# Antibody swaps around a tryptophan loop of a Rieske domain

A tryptophan, set in a loop between a proline and a histidine, marked the binding site on this Rieske domain-containing protein from Sedentaria. The binder was an antibody Fv, numbered here sequentially along each chain. All structures and binding effects came from prediction, so they are plausible guesses rather than measurements.

Target sequence: MADSNWHKVGDVTSLSRRRCHPLYAETNKNDDLVLLFARGQFHAMEAWCSHLGGPLFKGDIEDFQGRPHIMCPWHGYMFDVEKGTNSIGLRQEVFPTKVEEGHVWVQYKCPLKLEPIGR

Starting design: VH: EVQLVESGGGLVQPGGSLRLSCAASGFTLSDYQMHWVRQAPGKGLEWVAKIWIDTGVTYYADSVKGRFTISADTSKNTAYLQMNSLRAEDTAVYYCSRVESSSDSKAFDYWGQGTLVTVSS VL: DIQMTQSPSSLSASVGDRVTITCRASQDIDDDLAWYQQKPGKAPKLLIYSADDLESGVPSRFSGSRSGTDFTLTISSLQPEDFATYYCQQYRSSVKTTFGQGTKVEIK

In silico complex, binder last:
């Protein structure tokens, strides 16, 4: 993995009010992430389901086998929010997050925005 | 032409069982979620259950969880609702509907005509 | 669970009236809201999806709008065939979809 910088994505209080936020990459749509909030912690993963590209940011977070999972709304596949793993071997790449000085940060190859980008 | 035809409704005593069928034509079930929605006489719409056909993942309303099972047989292009331990409050017209799995809209664009289930002593 | 509170529960109106029906979601549901029309003895018919998108074949006198968690169905000039019960539905949740309790539009 190439060295990645930390990018500020928003205010903790605001971002913790919803379970999912799309994070729009300035590079291209395939680089978009989803920011997930579960059990008081933020997680980041690829926005598009590894099955057929369904939008994970439109999905729900469900408890499965004692762990939070993001469910793809297109076909119901669930991915562990921390590990990005799935029961049939699909995988989502996950990215480090942190909370510093009231802000959520994601370690990623490019800047991420909360509002849609005209691309 | 897309069509959904429900069948299997009828009169049953409390504690009894019925199996509803939803025969689909004009589309292939495997590309869809199938849903059951019911409406008690003079009341509003209540969502009951859904299934993602290709993964077999199911969800149920709390009022029916543990008693009802949604399923499908893709070879017959038919979805089913197995209803066990029926109660008077399950009395309703039962509709099936579909949602295309890869659609961003999860609205119900097609509905069957409904099948009446009456649970009475 | 996401609750949908629909108001009013019923209304009386005359042909030509402007009719407004509202639904309020108990939490943010984005634009993932649909409106249905149901006549007695018939299945519901989809009118509006994605809060403000008109379903094919639905007359343009029907429109939808959103302000935060408040959603509105408007009939700009009520016609005789519009006397029916109207339901909203949230489909933001992949687990459970929910309906409002309905609004009966009756002839005055």
């Amino acid at each position: 993995m190439a060295d990645s910088n930390w990018h500020k994505v928003g205010d903790v209080t605001s971002l913790s009010r919803r379970r999912c936020h799309p994070l729009y990459a300035e590079t291209n749509k395939n680089d978009d992430l989803v920011l997930l909030f579960a059990r008081g912690q933020f997680h980041a993963m690829e926005a598009w389901c590894s099955h057929l590209g369904g939008p994970l940011f439109k999905g729900d977070i469900e408890d499965f086998q004692g762990r939070p999972h993001i469910m793809c709304p297109w076909h119901g596949y669930m991915f562990d929010v921390e590990k990005g793993t799935n029961s049939i071997g699909l995988r989502q790449e996950v990215f480090p997050t942190k909370v510093e000085e009231g802000h959520v940060w994601v370690q990623y190859k490019c800047p991420l925005k909360l509002e849609p980008i005209g691309r | 032409e897309v069509q959904l035809v429900e069948s299997g409704g009828g009169l049953v005593q409390p504690g009894g069982s019925l199996r509803l069928s939803c025969a689909a034509s004009g589309f292939t079930l495997s590309d869809y979620q199938m849903h059951w929605v019911r409406q008690a006489p003079g009341k509003g719409l209540e969502w009951v259950a859904k299934i993602w056909i290709d993964t077999g993942v199911t969800y149920y309303a709390d009022s029916v969880k543990g008693r009802f099972t949604i399923s499908a047989d893709t070879s017959k292009n038919t979805a089913y609702l197995q209803m066990n331990s029926l109660r008077a409050e399950d009395t309703a017209v039962y509709y099936c509907s579909r949602v295309e799995s890869s659609s961003d809209s999860k609205a119900f664009d097609y509905w069957g005509q409904g099948t009446l289930v009456t649970v009475s002593s | 669970d996401i609750q949908m509170t629909q108001s009013p529960s019923s209304l009386s109106a005359s042909v030509g009236d402007r009719v407004t029906i509202t639904c309020r979601a108990s939490q943010d549901i984005d634009d993932d809201l649909a409106w249905y029309q149901q006549k007695p003895g018939k299945a519901p018919k989809l009118l509006i999806y994605s809060a403000d998108d008109l379903e094919s074949g639905v007359p343009s006198r029907f429109s939808g709008s959103r302000s935060g968690t408040d959603f509105t169905l408007t009939i700009s000039s009520l016609q005789p065939e519009d006397f029916a019960t109207y339901y909203c539905q949230q489909y933001r949740s992949s687990v459970k979809t929910t309906f409002g309790q309905g609004t009966k539009v009756e002839i005055k």

At the start, heavy-chain Trp52, Thr55, Tyr59 and Ser102 met the target between Met71 and Tyr77, around Trp74. Light-chain CDR-L3 lay along target residues Phe57 to Glu62, while light-chain Asp28 and Asp30 formed salt bridges with target Arg18. Each candidate was built on and compared with the template, the best design so far.

## Heavy-chain serine 101 to threonine and serine 102 to glycine

This candidate was predicted to bind far worse. In CDR-H3, Ser101 had grazed target Pro73, Trp74 and His75, and Ser102 had rested against Trp74. No reliable pose emerged after the swaps, so the contacts could not explain the loss.

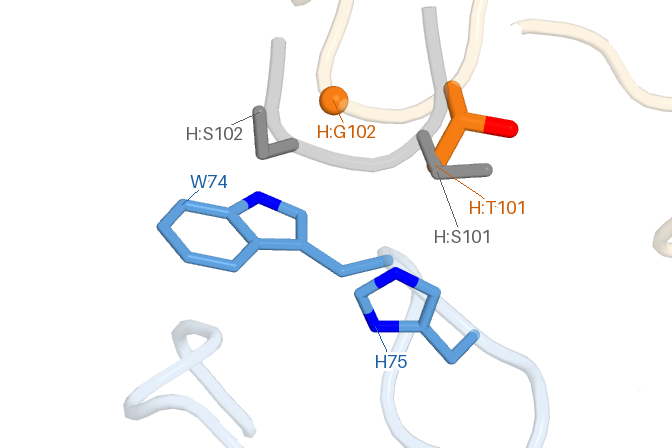
Heavy-chain serine 101 to threonine and serine 102 to glycine, with old side chains gray, new ones orange, and target Trp74 and His75 blue. These views use one predicted model apiece and draw its polar contacts as dashes; a bond that most other predictions lack is treated as absent in the text.

## Heavy-chain serine 102 to leucine and serine 103 to valine; light-chain aspartate 28 to tryptophan

Computed binding went down, and the antibody could not be placed with confidence. Both serines had lain by target Trp74. Tryptophan cannot replace the salt bridge from light-chain Asp28 to target Arg18, a plausible cost that was never tested alone.

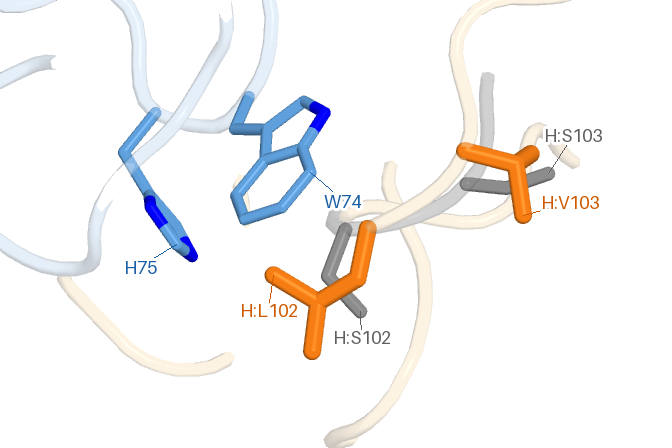
Heavy-chain serine 102 to leucine and serine 103 to valine, beside target Trp74 and His75.

## Heavy-chain serine 102 to glutamate; light-chain serine 94 to asparagine

Predicted affinity was higher, and this candidate became the template. Heavy-chain Glu102 kept the contact with target Trp74 and added packing and a hydrogen bond to His75. Light-chain Asn94 retained its backbone bond to target Asp60, bonded to the Lys58 backbone, and leaned on Asp60 and Pro73. The longer polar side chains apparently reached partners that serine could not, though either swap might have supplied the gain.

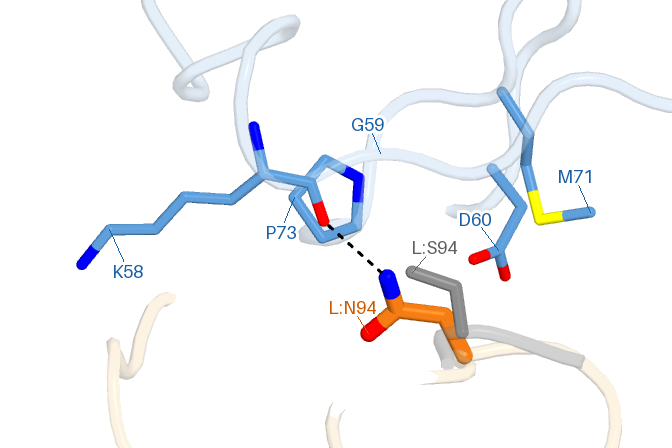
Light-chain serine 94 to asparagine, with target Lys58, Gly59, Asp60, Met71 and Pro73.

## Heavy-chain serine 101 to isoleucine; light-chain arginine 92 to leucine

Computed binding fell steeply, leaving no trustworthy pose. Light-chain Arg92 had bonded to the backbone of target Lys58 and Gly59 and formed a salt bridge with Asp60. Leucine can do neither, but isoleucine might equally have crowded the target's Trp74 loop.

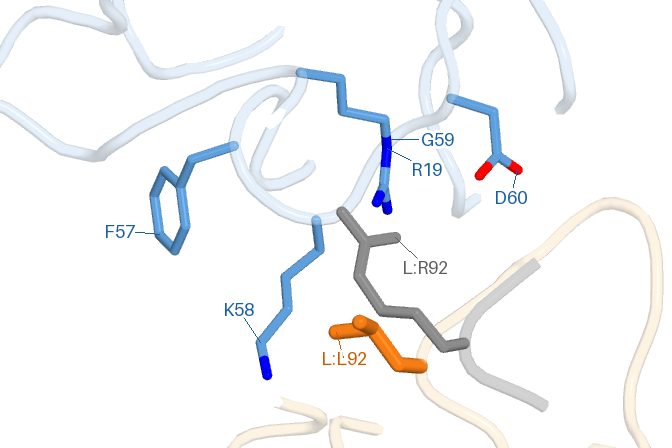
Light-chain arginine 92 to leucine, near target Arg19 and Phe57 through Asp60.

## Light-chain arginine 92 to phenylalanine

This swap was predicted to bind better and was carried forward. Phe92 gave up the arginine's polar contacts and only brushed target Arg19. However, light-chain Asp32 gained a salt bridge with target Lys58, and light-chain Ser93 gained a hydrogen bond to target Asp60 as light-chain Val95 lost its own. Removing a positive charge beside Lys58 may have mattered more than adding a ring.

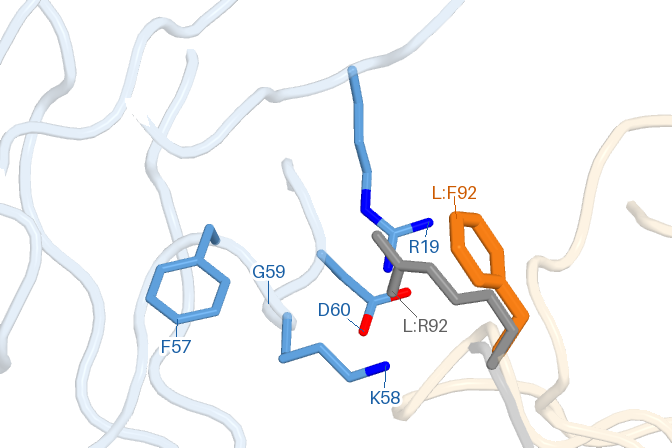
Light-chain arginine 92 to phenylalanine, near target Arg19 and Phe57 through Asp60.

## Heavy-chain glutamate 102 to aspartate; light-chain phenylalanine 92 to tyrosine

Predicted affinity was much lower. Heavy-chain Asp102 still lay against target Trp74 and His75 but lost the His75 hydrogen bond, probably for lack of reach. Light-chain Tyr92 settled against target Lys58, and light-chain Asn94 lost its bonds to target Lys58 and Asp60. New heavy-chain contacts with target Pro73 and Glu62 did not compensate.

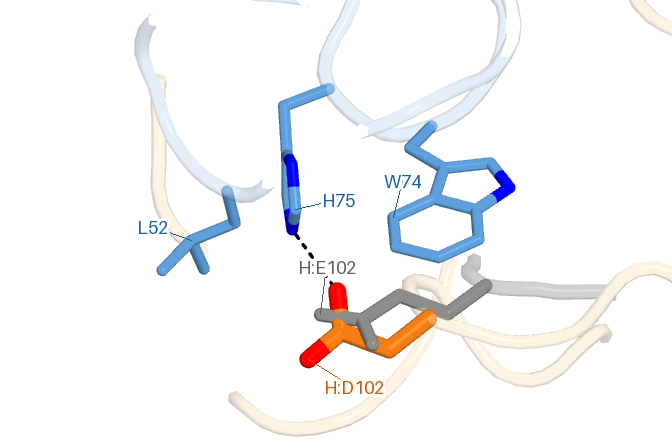
Heavy-chain glutamate 102 to aspartate, with target Leu52, Trp74 and His75.

## Heavy-chain tyrosine 59 to glutamine; light-chain serine 93 to glycine

The pair was predicted to bind worse. In CDR-H2, Gln59 traded packing against target Met71 for a hydrogen bond to Glu62. Light-chain Gly93 lost serine's bond to target Asp60, and neighbouring Asn94 also let go of Asp60, holding target Lys58 backbone to backbone instead. A missing ring or a looser CDR-L3 could have been responsible.

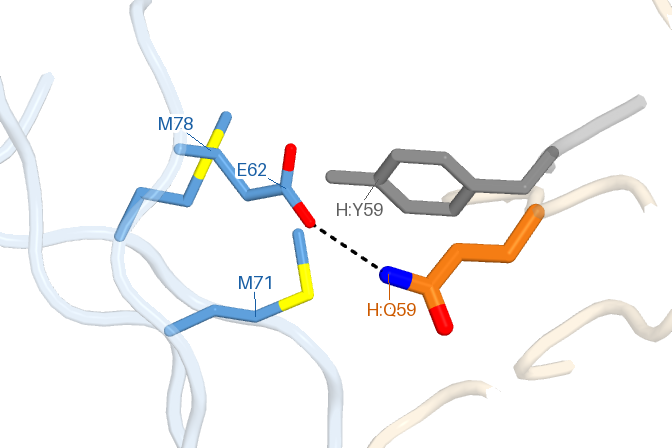
Heavy-chain tyrosine 59 to glutamine, with target Glu62, Met71 and Met78.

## Heavy-chain serine 101 to methionine

Computed binding went down with this single swap. Methionine pressed against target His75, where serine had only skimmed the loop. Extra contact did not help, suggesting that this position had little room for bulk.

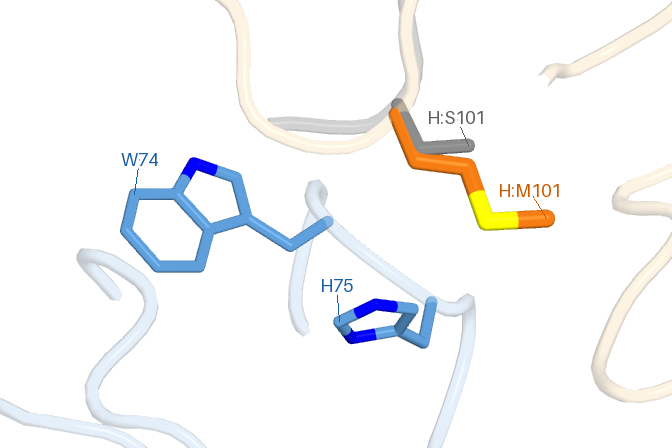
Heavy-chain serine 101 to methionine, beside target Trp74 and His75.

## Heavy-chain lysine 106 to proline; light-chain asparagine 94 to aspartate

This candidate had lower predicted affinity. Heavy-chain Pro106 lost lysine's faint contact with target Pro73. Light-chain Asp94 still touched Pro73 and made a backbone bond to target Lys58, but the bonds to Asp60 disappeared. Aspartate lacks asparagine's side-chain hydrogen-bond donor, and its charge probably suited the acidic target strand poorly.

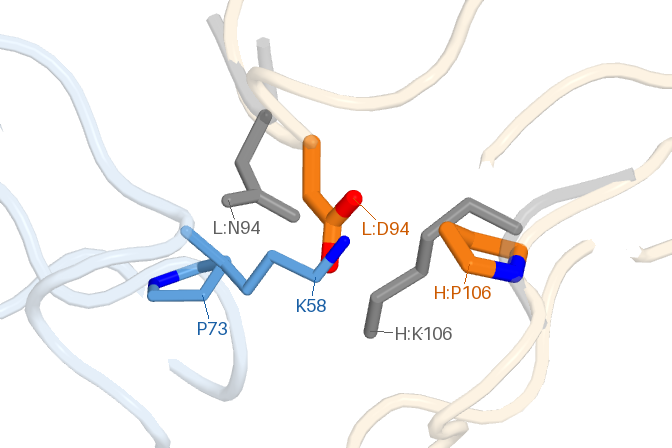
Light-chain asparagine 94 to aspartate and heavy-chain lysine 106 to proline near target Lys58 and Pro73, with the old binder overlaid on the new pose.

## Heavy-chain tryptophan 52 to tyrosine and aspartate 104 to phenylalanine; light-chain valine 95 to threonine

Predicted affinity was about the same, so the template stayed. Heavy-chain Tyr52 covered target Pro73 through Gly76 but lost the Met71 contact and the bond to the Trp74 backbone. Heavy-chain Phe104 reached target Pro55 and Lys58, where aspartate had no stable partner. Light-chain Thr95 exchanged some of valine's packing for hydrogen bonds to target Asp60 and Glu62. Gains and losses may have cancelled.

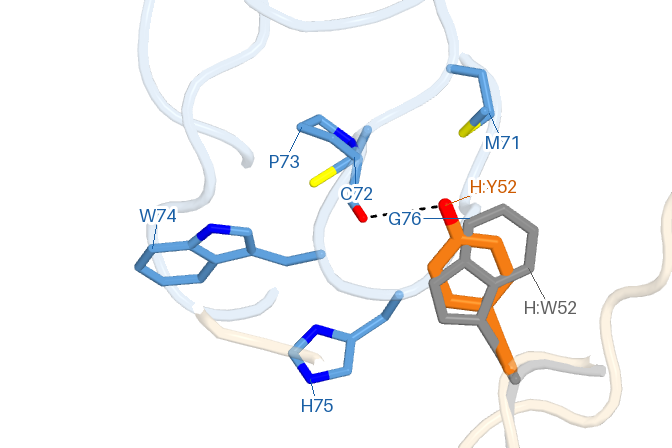
Heavy-chain tryptophan 52 to tyrosine, against target Met71 through Gly76.

## Light-chain serine 93 to lysine

The lysine candidate was predicted to bind worse. Lys93 bonded to the backbone of target Phe57 and Gly59, replacing serine's bond to Asp60. Light-chain Asp32 lost its salt bridge to target Lys58, and light-chain Asn94 lost a bond to Asp60. As at position 92, positive charge near Lys58 seemed unfavorable.

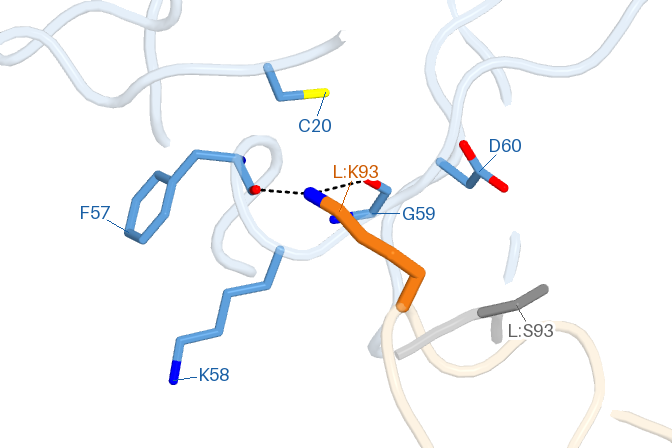
Light-chain serine 93 to lysine, with target Cys20 and Phe57 through Asp60.

## Heavy-chain tyrosine 59 to aspartate; light-chain phenylalanine 92 to alanine and serine 93 to glutamine

Computed binding dropped sharply, and the pose became uncertain. The old residues had touched target Met71, Arg19 and Asp60, respectively. Placing an acid near target Glu62 may have hurt, but no swap could be singled out.

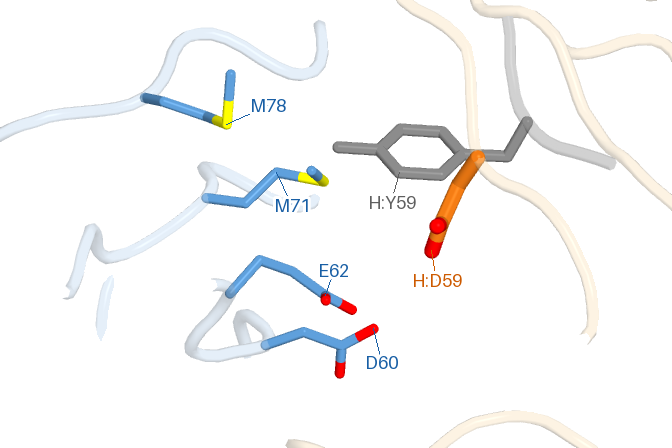
Heavy-chain tyrosine 59 to aspartate, with target Asp60, Glu62, Met71 and Met78.

## Heavy-chain serine 101 to histidine; light-chain valine 95 to tyrosine

Predicted affinity was far lower, with no dependable complex to inspect. Light-chain Val95 had nestled against target Asp60, Glu62 and Met71, and heavy-chain Ser101 had bordered the target's Trp74 loop. Either new ring might have been too large.

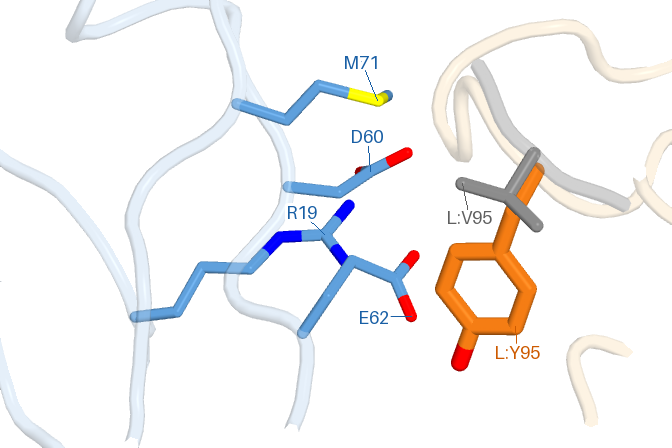
Light-chain valine 95 to tyrosine, with target Arg19, Asp60, Glu62 and Met71.

## Heavy-chain serine 101 to alanine

Computed binding was essentially unchanged, and the template kept serine. Alanine made the same glancing contacts with target Pro73, Trp74 and His75. Together with the methionine result, this suggested that small size mattered more here than the hydroxyl.

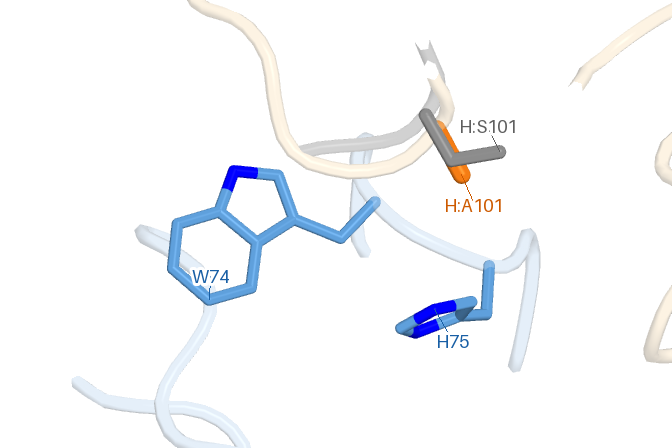
Heavy-chain serine 101 to alanine, beside target Trp74 and His75.

## Heavy-chain tryptophan 52 to phenylalanine and tyrosine 59 to phenylalanine; light-chain valine 95 to threonine

This candidate was predicted to bind better, and all three swaps were kept. Heavy-chain Phe52 preserved the packing against target Met71 and Trp74 through Gly76, heavy-chain Phe59 stayed on Met71, and light-chain Thr95 lay against target Asp60 and Glu62.

Phenylalanine could not make tryptophan's bonds to the target's Pro73 and Trp74 backbone, but heavy-chain Gln33 now bonded to both, and heavy-chain Ser101 to Trp74. The smaller ring perhaps let them approach, although no swap was isolated. Bonds from heavy-chain Glu102 to target His75 and from light-chain Ser93 to target Asp60 were lost, so neither appeared essential.

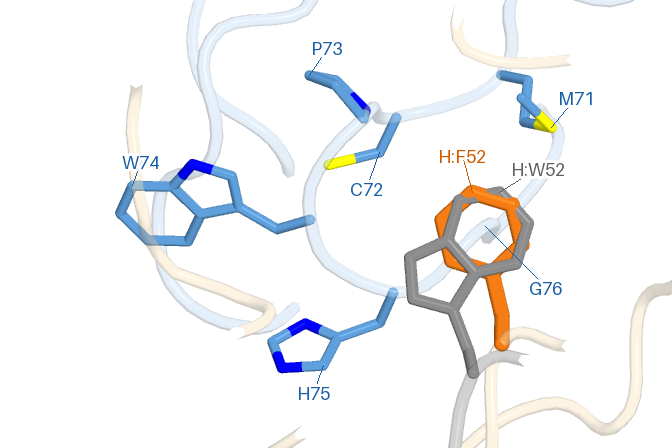
Heavy-chain tryptophan 52 to phenylalanine, against target Met71 through Gly76.

## The resulting design

That last candidate was the best overall, with a confidently modelled interface and far higher predicted affinity than the start. It carried heavy-chain Phe52, Phe59 and Glu102 with light-chain Phe92, Asn94 and Thr95.

Final design: VH: EVQLVESGGGLVQPGGSLRLSCAASGFTLSDYQMHWVRQAPGKGLEWVAKIFIDTGVTFYADSVKGRFTISADTSKNTAYLQMNSLRAEDTAVYYCSRVESESDSKAFDYWGQGTLVTVSS VL: DIQMTQSPSSLSASVGDRVTITCRASQDIDDDLAWYQQKPGKAPKLLIYSADDLESGVPSRFSGSRSGTDFTLTISSLQPEDFATYYCQQYFSNTKTTFGQGTKVEIK

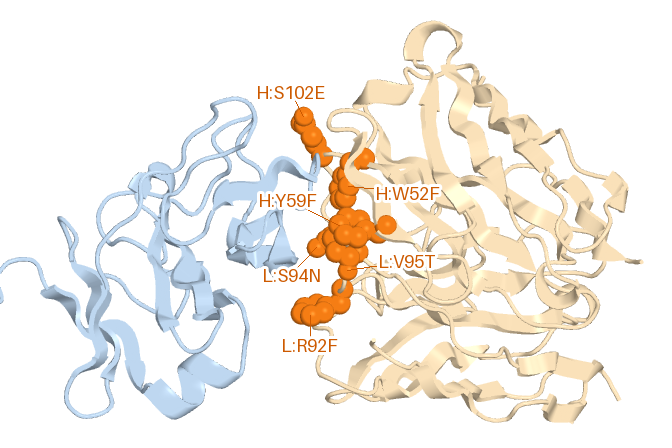
The whole final complex, with the target pale blue, the binder pale orange, and side chains that differ from the start as orange spheres.

## What this target wanted from a binder

Around target Met71 and the Trp74 loop, the predictions favored aromatic rings at heavy-chain 52 and 59, glutamate at heavy-chain 102 and a small residue at heavy-chain 101. Heavy-chain Gln33, Thr55, Ser101 and Lys106 supplied hydrogen bonds to the loop's backbone.

On the light chain, they favored Asn94 bridging target Lys58 and Asp60, phenylalanine over arginine at 92, serine at 93 and a compact valine or threonine at 95. Light-chain aspartates 28, 30 and 32 complemented the charges of target Arg18 and Lys58.

The clearest things to avoid, judged from single swaps, were bulk at heavy-chain 101 and positive charge at light-chain 92 or 93. With less certainty, since other swaps accompanied them, the predictions also disfavored aspartate at light-chain 94, a large ring at light-chain 95, a shortened heavy-chain 102, and loss of the ring at heavy-chain 59.